The starting design is a 94-residue minibinder against a DUF1654 domain-containing protein from Chromohalobacter.

Target: MARKRTSSPTPPSSYELLGQRVQRMVASANARKQRQIELIPQPDDSAEDWERLADEFATLDGVEVTRTGESYLVSWNPAEVGE

Starting design: MSEEELERELAEFLRLLRRRLGLPAKIIALWMVMHMRRYGDRDAIEMIRAGKRIVAEIIAAAEEDESESELFERFYRRLQRLYREFLARARARQ

Co-folded model of the target and the binder:
Amino acid sequence: MARKRTSSPTPPSSYELLGQRVQRMVASANARKQRQIELIPQPDDSAEDWERLADEFATLDGVEVTRTGESYLVSWNPAEVGE
Amino acid sequence: MSEEELERELAEFLRLLRRRLGLPAKIIALWMVMHMRRYGDRDAIEMIRAGKRIVAEIIAAAEEDESESELFERFYRRLQRLYREFLARARARQ
Repeated sequence: MARKRTSSPTPPSSYELLGQRVQRMVASANARKQRQIELIPQPDDSAEDWERLADEFATLDGVEVTRTGESYLVSWNPAEVGE
Repeated sequence: MSEEELERELAEFLRLLRRRLGLPAKIIALWMVMHMRRYGDRDAIEMIRAGKRIVAEIIAAAEEDESESELFERFYRRLQRLYREFLARARARQ
């Protein structure tokens, strides 16, 4: 039986789901006084979304993004000059 | 024209966050803004301005001995609510 698709809320995009997961990881790491997180791409994640998100984070002064095999290590250190 | 305004507003917001709330606040805010930007620069600009007001309120109410982490937690809670409200309104216009 076919499903109806009238007036339903738009489902979250893959980019939105990825970003929400990353937000939670950053906030949790900060609460634990950690200065880094390891972001592990999941099978359903878009490779393009990951590259875009990593590029965006790399623009922030004080934030380092390192690709390590199949994951991204995002670290934030206090030695920032400028923005 | 709106892109230049967005870039200026975002730079000011991120600088304020870094100074008062730390790098985790910048990371989270950048992602939320870039996601809102997919719905239009105007929506992103409005969310940024509201976020700046949230920071101003938190700093004005902050106790002298509150840590950056404590201020971040209050900011994060309020910013999440703000982001969800803006996202819901932007989607209603889609």

The binder's second helix carries most of the interface. Its Leu23, Pro24 and Ile27 gather around target Trp76, while Trp31 lies against target Tyr15, Gly19 and Leu53. The fourth helix adds Phe72 and Tyr76 on target Ala27, and a salt bridge from Arg91 to target Glu16.

All structures and binding effects here are predicted from modelled interfaces, not measured. Each mutant is built from and compared with the reference, the best design so far.

## Phe72Ala

In the presence of Phe72Ala, predicted binding is greatly diminished. The phenyl ring rests on target Ala27 and Asn30, and the mutant has no reliable placement. Alanine is probably too short to cover this patch.

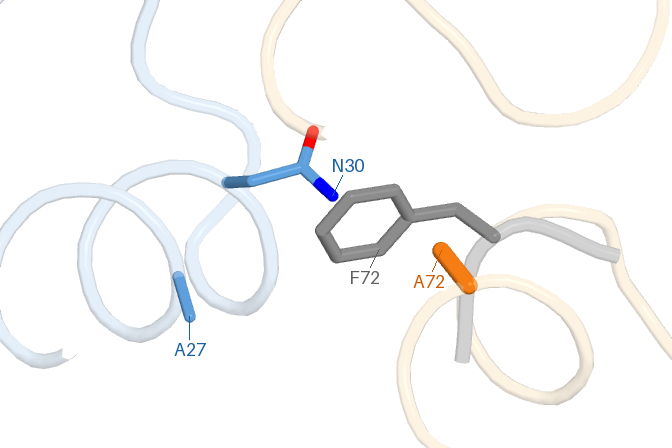
Phe72Ala beside target Ala27 and Asn30, with the old side chain gray, the new one orange and target residues blue. Dashes in these pictures mark polar contacts in a single prediction; a bond that most other predictions lack is treated as absent in the text.

## Leu87Tyr

Leu87Tyr is computed to bind worse than the reference. Leucine only grazes target Glu16, and the mutant's position on the target is uncertain. So little contact does not explain the loss.

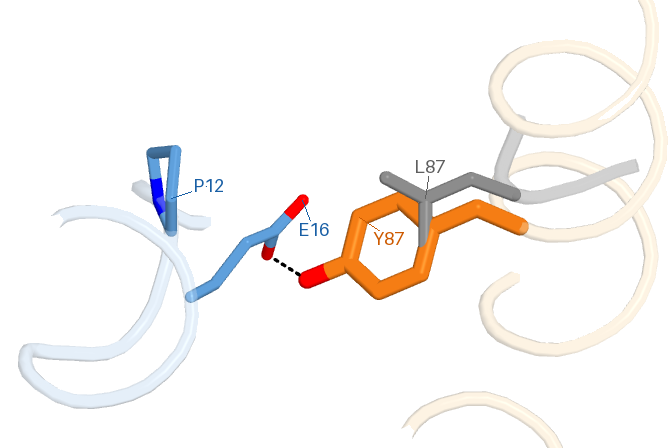
Leu87Tyr with target Pro12 and Glu16.

## Tyr83Met

With Tyr83Met in place, predicted binding is weaker. Tyrosine brushes target Glu16, Gln20 and Gln23, while the mutant yields no dependable complex. These polar neighbours may prefer a side chain with a polar tip.

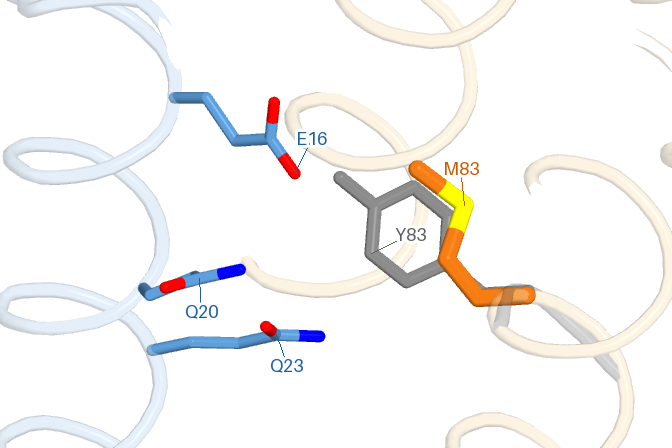
Tyr83Met with target Glu16, Gln20 and Gln23.

## Lys26Gln

Carrying Lys26Gln, the binder improves in predicted binding and becomes the reference. Lysine hardly reaches target Leu60 and Asp61, whereas glutamine settles against Leu60. Binder Leu14 also meets that leucine, and binder Arg18 hydrogen-bonds to the Asp61 backbone. A neutral side chain is plausibly easier to place against this hydrophobic spot.

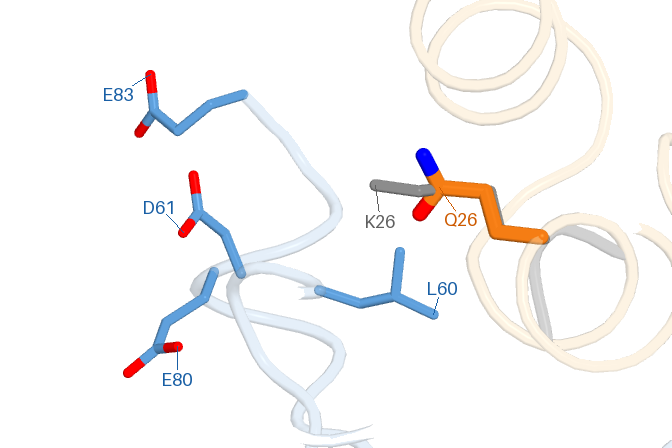
Lys26Gln with target Leu60 and Asp61.

## Tyr83Arg

Modelled binding appears unaffected by Tyr83Arg, so the reference stays. Arginine turns a glancing contact with target Glu16 into a salt bridge, and binder Tyr76 replaces Met32 against target Gln23. The charge pair may only repay the cost of shedding water.

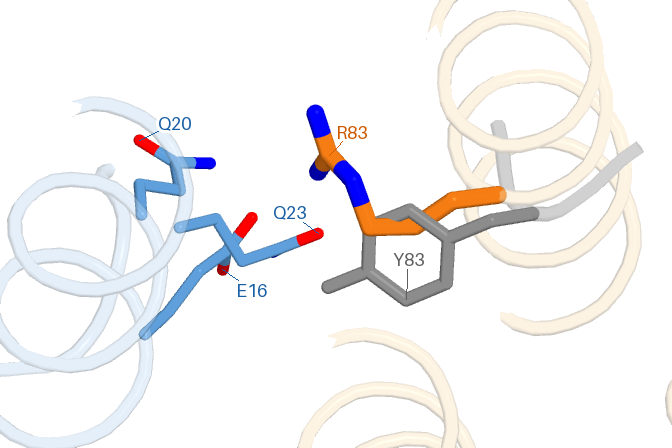
Tyr83Arg with target Glu16, Gln20 and Gln23.

## Trp31His/Tyr83Arg

Against the reference, Trp31His/Tyr83Arg is predicted to be worse. Histidine keeps target Tyr15, Gly19 and Leu53 but gives up tryptophan's contacts with Glu16, Gln20, Gln23 and Phe57. Binder Arg83 forms no salt bridge here. Since Tyr83Arg alone is neutral, the smaller ring at position 31 is the likely cause.

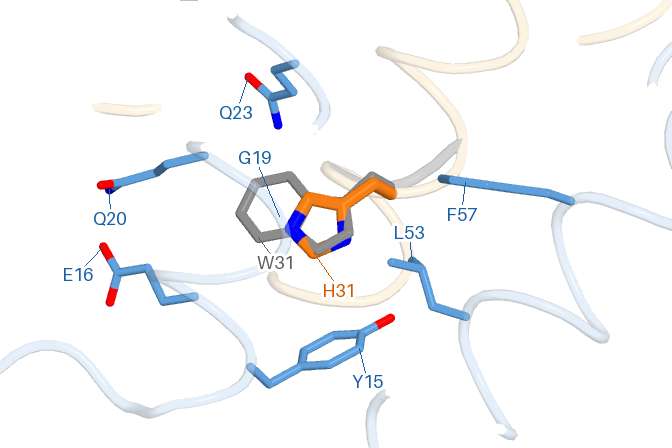
Trp31His with target Tyr15, Gly19, Gln23, Leu53 and Phe57.

## Ile28Val

With Ile28Val in place, computed binding is about the same, and the change is not kept. Valine still meets target Gln23 and Val26, suggesting that isoleucine's extra carbon is dispensable.

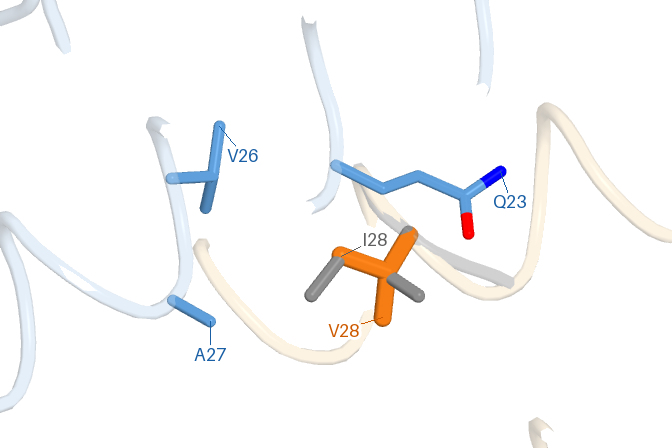
Ile28Val with target Gln23, Val26 and Ala27.

## Pro24Met

Carrying Pro24Met, the binder is severely impaired in predicted binding. Proline nestles against target Asn30 and Trp76, and the mutant cannot be placed with confidence. A flexible chain may lose both the compact fit and the backbone restraint that proline gives near the start of the second helix.

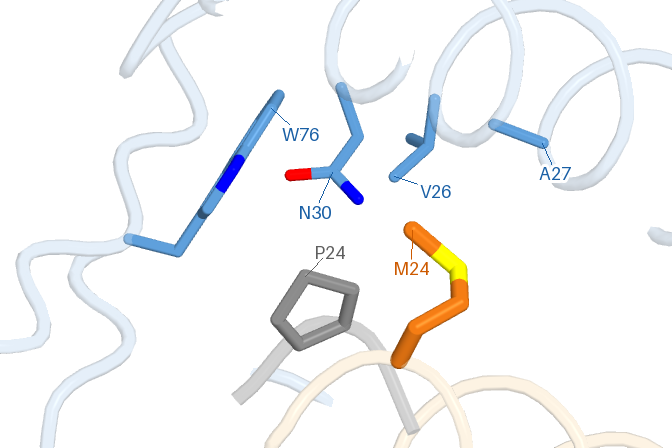
Pro24Met with target Val26, Asn30 and Trp76.

## Leu23Pro/Tyr83Arg

In the presence of Leu23Pro/Tyr83Arg, predicted binding is greatly enhanced, making this the reference. Proline retains leucine's contacts with target Gly62 and Trp76 but not Val63, and binder Arg83 pairs with target Glu16. Binder Ile27 reaches target Leu60 and binder Ser69 hydrogen-bonds to target Asn30, although Pro24 leaves that asparagine and Trp31 leaves target Phe57.

Tyr83Arg alone is neutral, which points to the proline, by itself or with the arginine. It may stiffen the start of the helix.

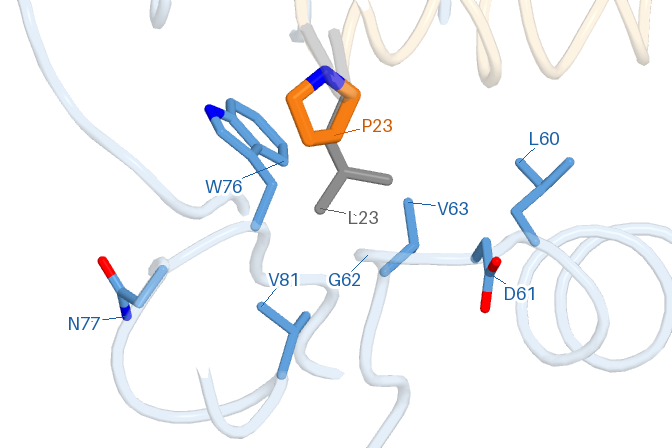
Leu23Pro with target Gly62, Val63 and Trp76.

## His35Val

His35Val comes out worse than the reference in predicted binding. Both side chains touch target Tyr15 and Glu16, but binder Ser69 loses its hydrogen bonds to target Asn30. Histidine's polar ring may suit the tyrosine and glutamate better, and valine is also less favorable in a helix.

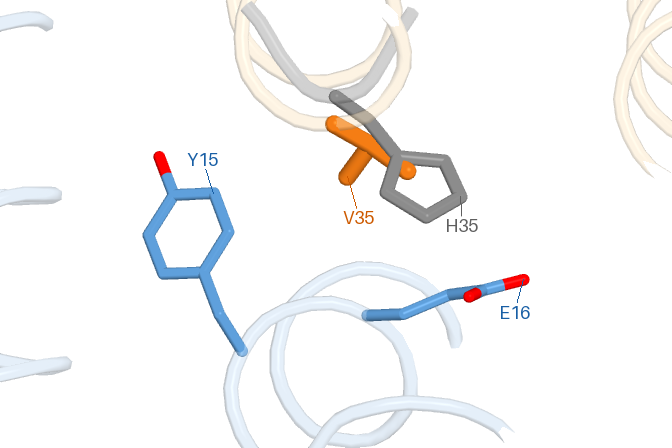
His35Val with target Tyr15 and Glu16.

## Arg38Asp

With Arg38Asp in place, predicted binding is stronger, and this mutant becomes the reference. Arginine lies on target Tyr15 but close to the like charge of target Arg52, with which aspartate instead forms a salt bridge. Turning repulsion into attraction probably explains the gain, despite the loss of hydrogen bonds from binder Arg18 and Ser69.

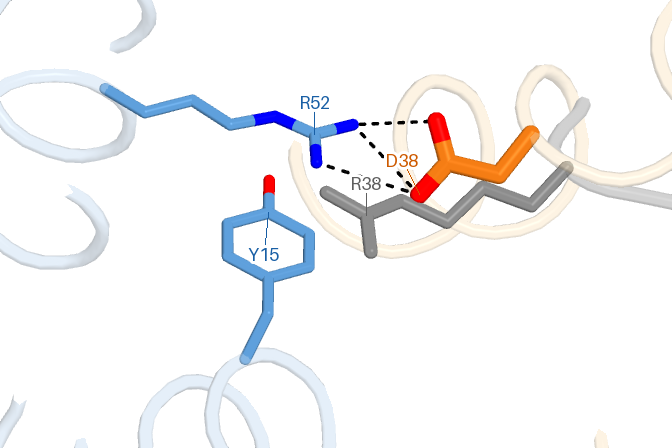
Arg38Asp with target Tyr15 and Arg52.

## His35Val/Glu63Arg

Carrying His35Val/Glu63Arg, the binder is impaired in modelled binding. Valine still touches target Tyr15 and Glu16, while binder position 63, in a loop, makes no lasting contact as either residue. His35Val may be enough to account for the decline.

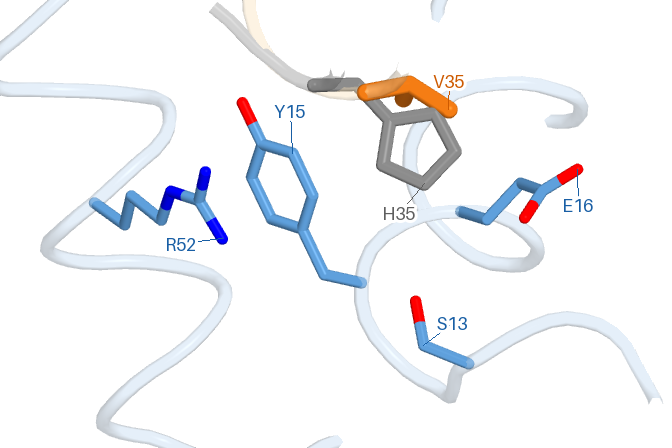
His35Val with target Ser13, Tyr15, Glu16 and Arg52.

## Trp31His/His35Val

In the presence of Trp31His/His35Val, predicted binding is diminished. The new histidine hydrogen-bonds to target Tyr15 but loses tryptophan's reach to Glu16, Gln20 and Gln23, while valine keeps the old neighbours of position 35. The added bond does not rescue the pair, and either change could contribute to the loss.

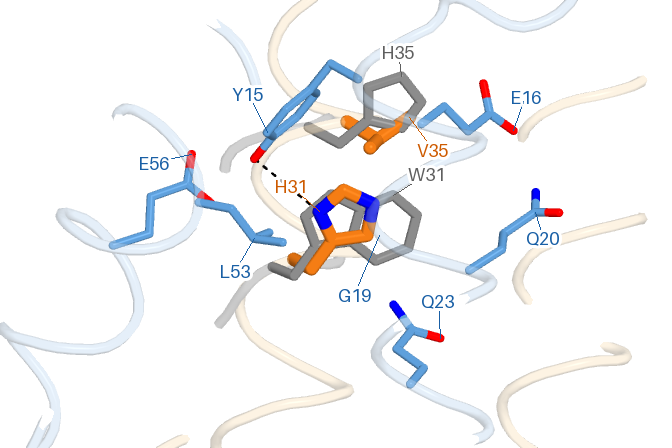
Trp31His/His35Val with target Tyr15, Glu16, Gly19, Gln23 and Leu53.

## Met32Asp/His35Val

Met32Asp/His35Val is computed to be far worse than the reference. Aspartate hydrogen-bonds to target Gln23, which methionine only skims, and valine stays on target Tyr15 and Glu16. However, binder Gln80 loses its own bond to Gln23, and binder Arg83 its salt bridge to Glu16. A partly buried negative charge may add to the cost of the valine.

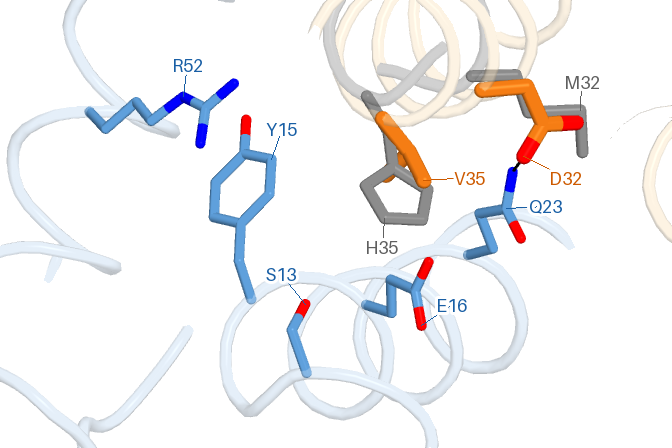
Met32Asp/His35Val with target Tyr15, Glu16 and Gln23.

## His35Val with Asp38 present

With His35Val alone on the current reference, predicted binding is again weaker. Its direct partners are unchanged, but binder Arg83 lets go of target Glu16 and Gln20. That salt bridge can therefore break without Met32Asp, and the larger drop in the preceding mutant likely reflects the aspartate at position 32.

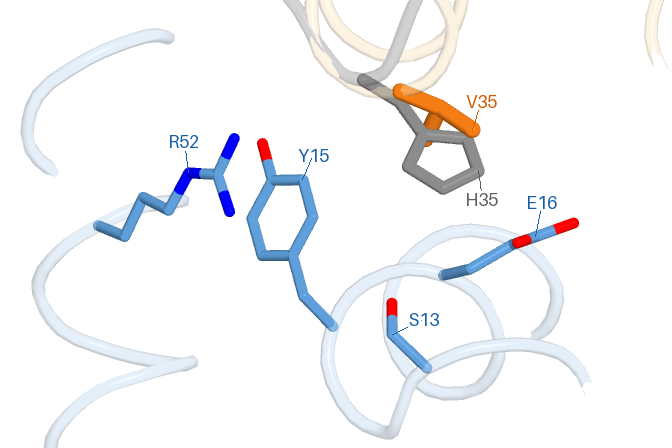
His35Val with target Ser13, Tyr15, Glu16 and Arg52.

## Arg91Tyr

Carrying Arg91Tyr, the binder is essentially unchanged in predicted binding, so arginine stays. Tyrosine gives up the salt bridge to target Glu16, keeps Thr10 and adds Pro9. Packing against this loop may offset the lost charge pair.

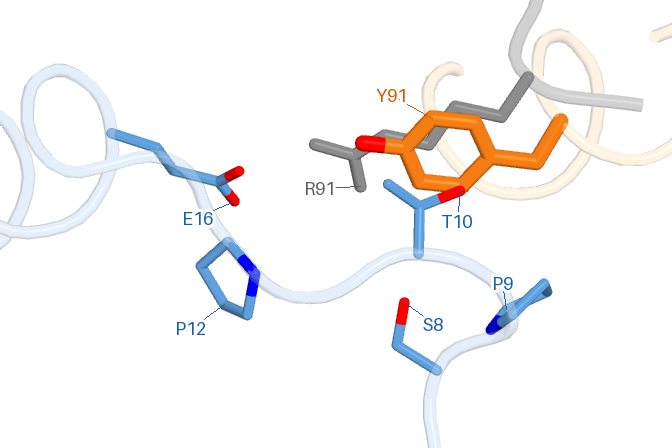
Arg91Tyr with target Pro9, Thr10 and Glu16.

## Pro23Glu/Pro24Ile

In the presence of Pro23Glu/Pro24Ile, predicted binding falls sharply. Both prolines rest on target Trp76, with Pro24 also on Asn30, and no trustworthy arrangement emerges without them. Lost rigidity or a charge beside the tryptophan could be responsible, but the two changes cannot be separated.

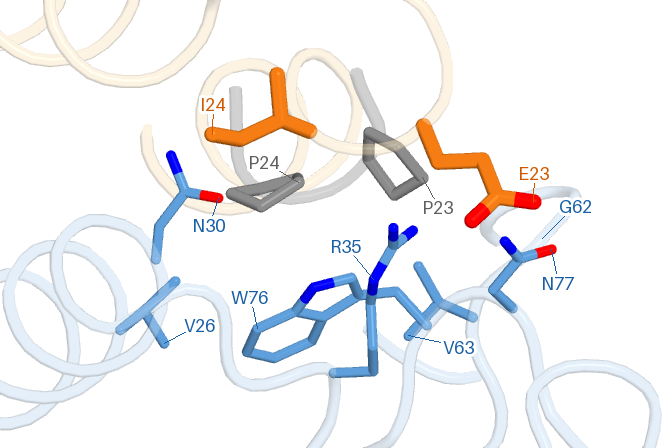
Pro23Glu/Pro24Ile laid onto the reference's pose, with target Asn30, Gly62, Val63 and Trp76.

## What the target wants

The best design carries Leu23Pro/Lys26Gln/Arg38Asp/Tyr83Arg. It has a confidently modelled interface and is predicted to bind far better than the start.

Final design: MSEEELERELAEFLRLLRRRLGPPAQIIALWMVMHMRDYGDRDAIEMIRAGKRIVAEIIAAAEEDESESELFERFYRRLQRLRREFLARARARQ

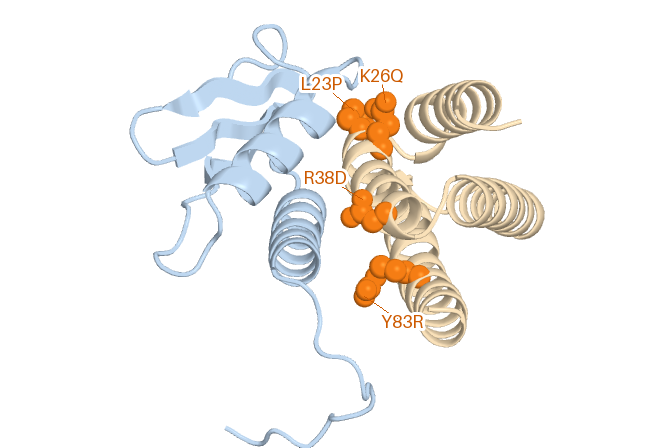
The whole final complex, with the target pale blue, the binder pale orange and side chains that differ from the start as orange spheres.

The predictions favor a compact, rigid start to the binder's second helix, with Pro23 and Pro24 against target Trp76. Binder Ile27 occupies the neighbouring hydrophobic patch, though no mutant tests it. Large aromatic side chains are favored at binder Trp31, across the target's Tyr15 helix, and at Phe72, over target Ala27 and Asn30.

Among polar positions, the models prefer neutral glutamine at binder 26 beside target Leu60, histidine at 35 beside target Tyr15 and Glu16, and aspartate at 38 facing target Arg52. Binder positions 83 and 91 accept arginine or tyrosine, and 28 accepts isoleucine or valine.

The predictions argue against replacing binder Pro24, shrinking Trp31 or Phe72, and putting a positive charge near target Arg52. They also disfavor valine at binder 35, methionine at 83, tyrosine at 87 and probably aspartate at 32.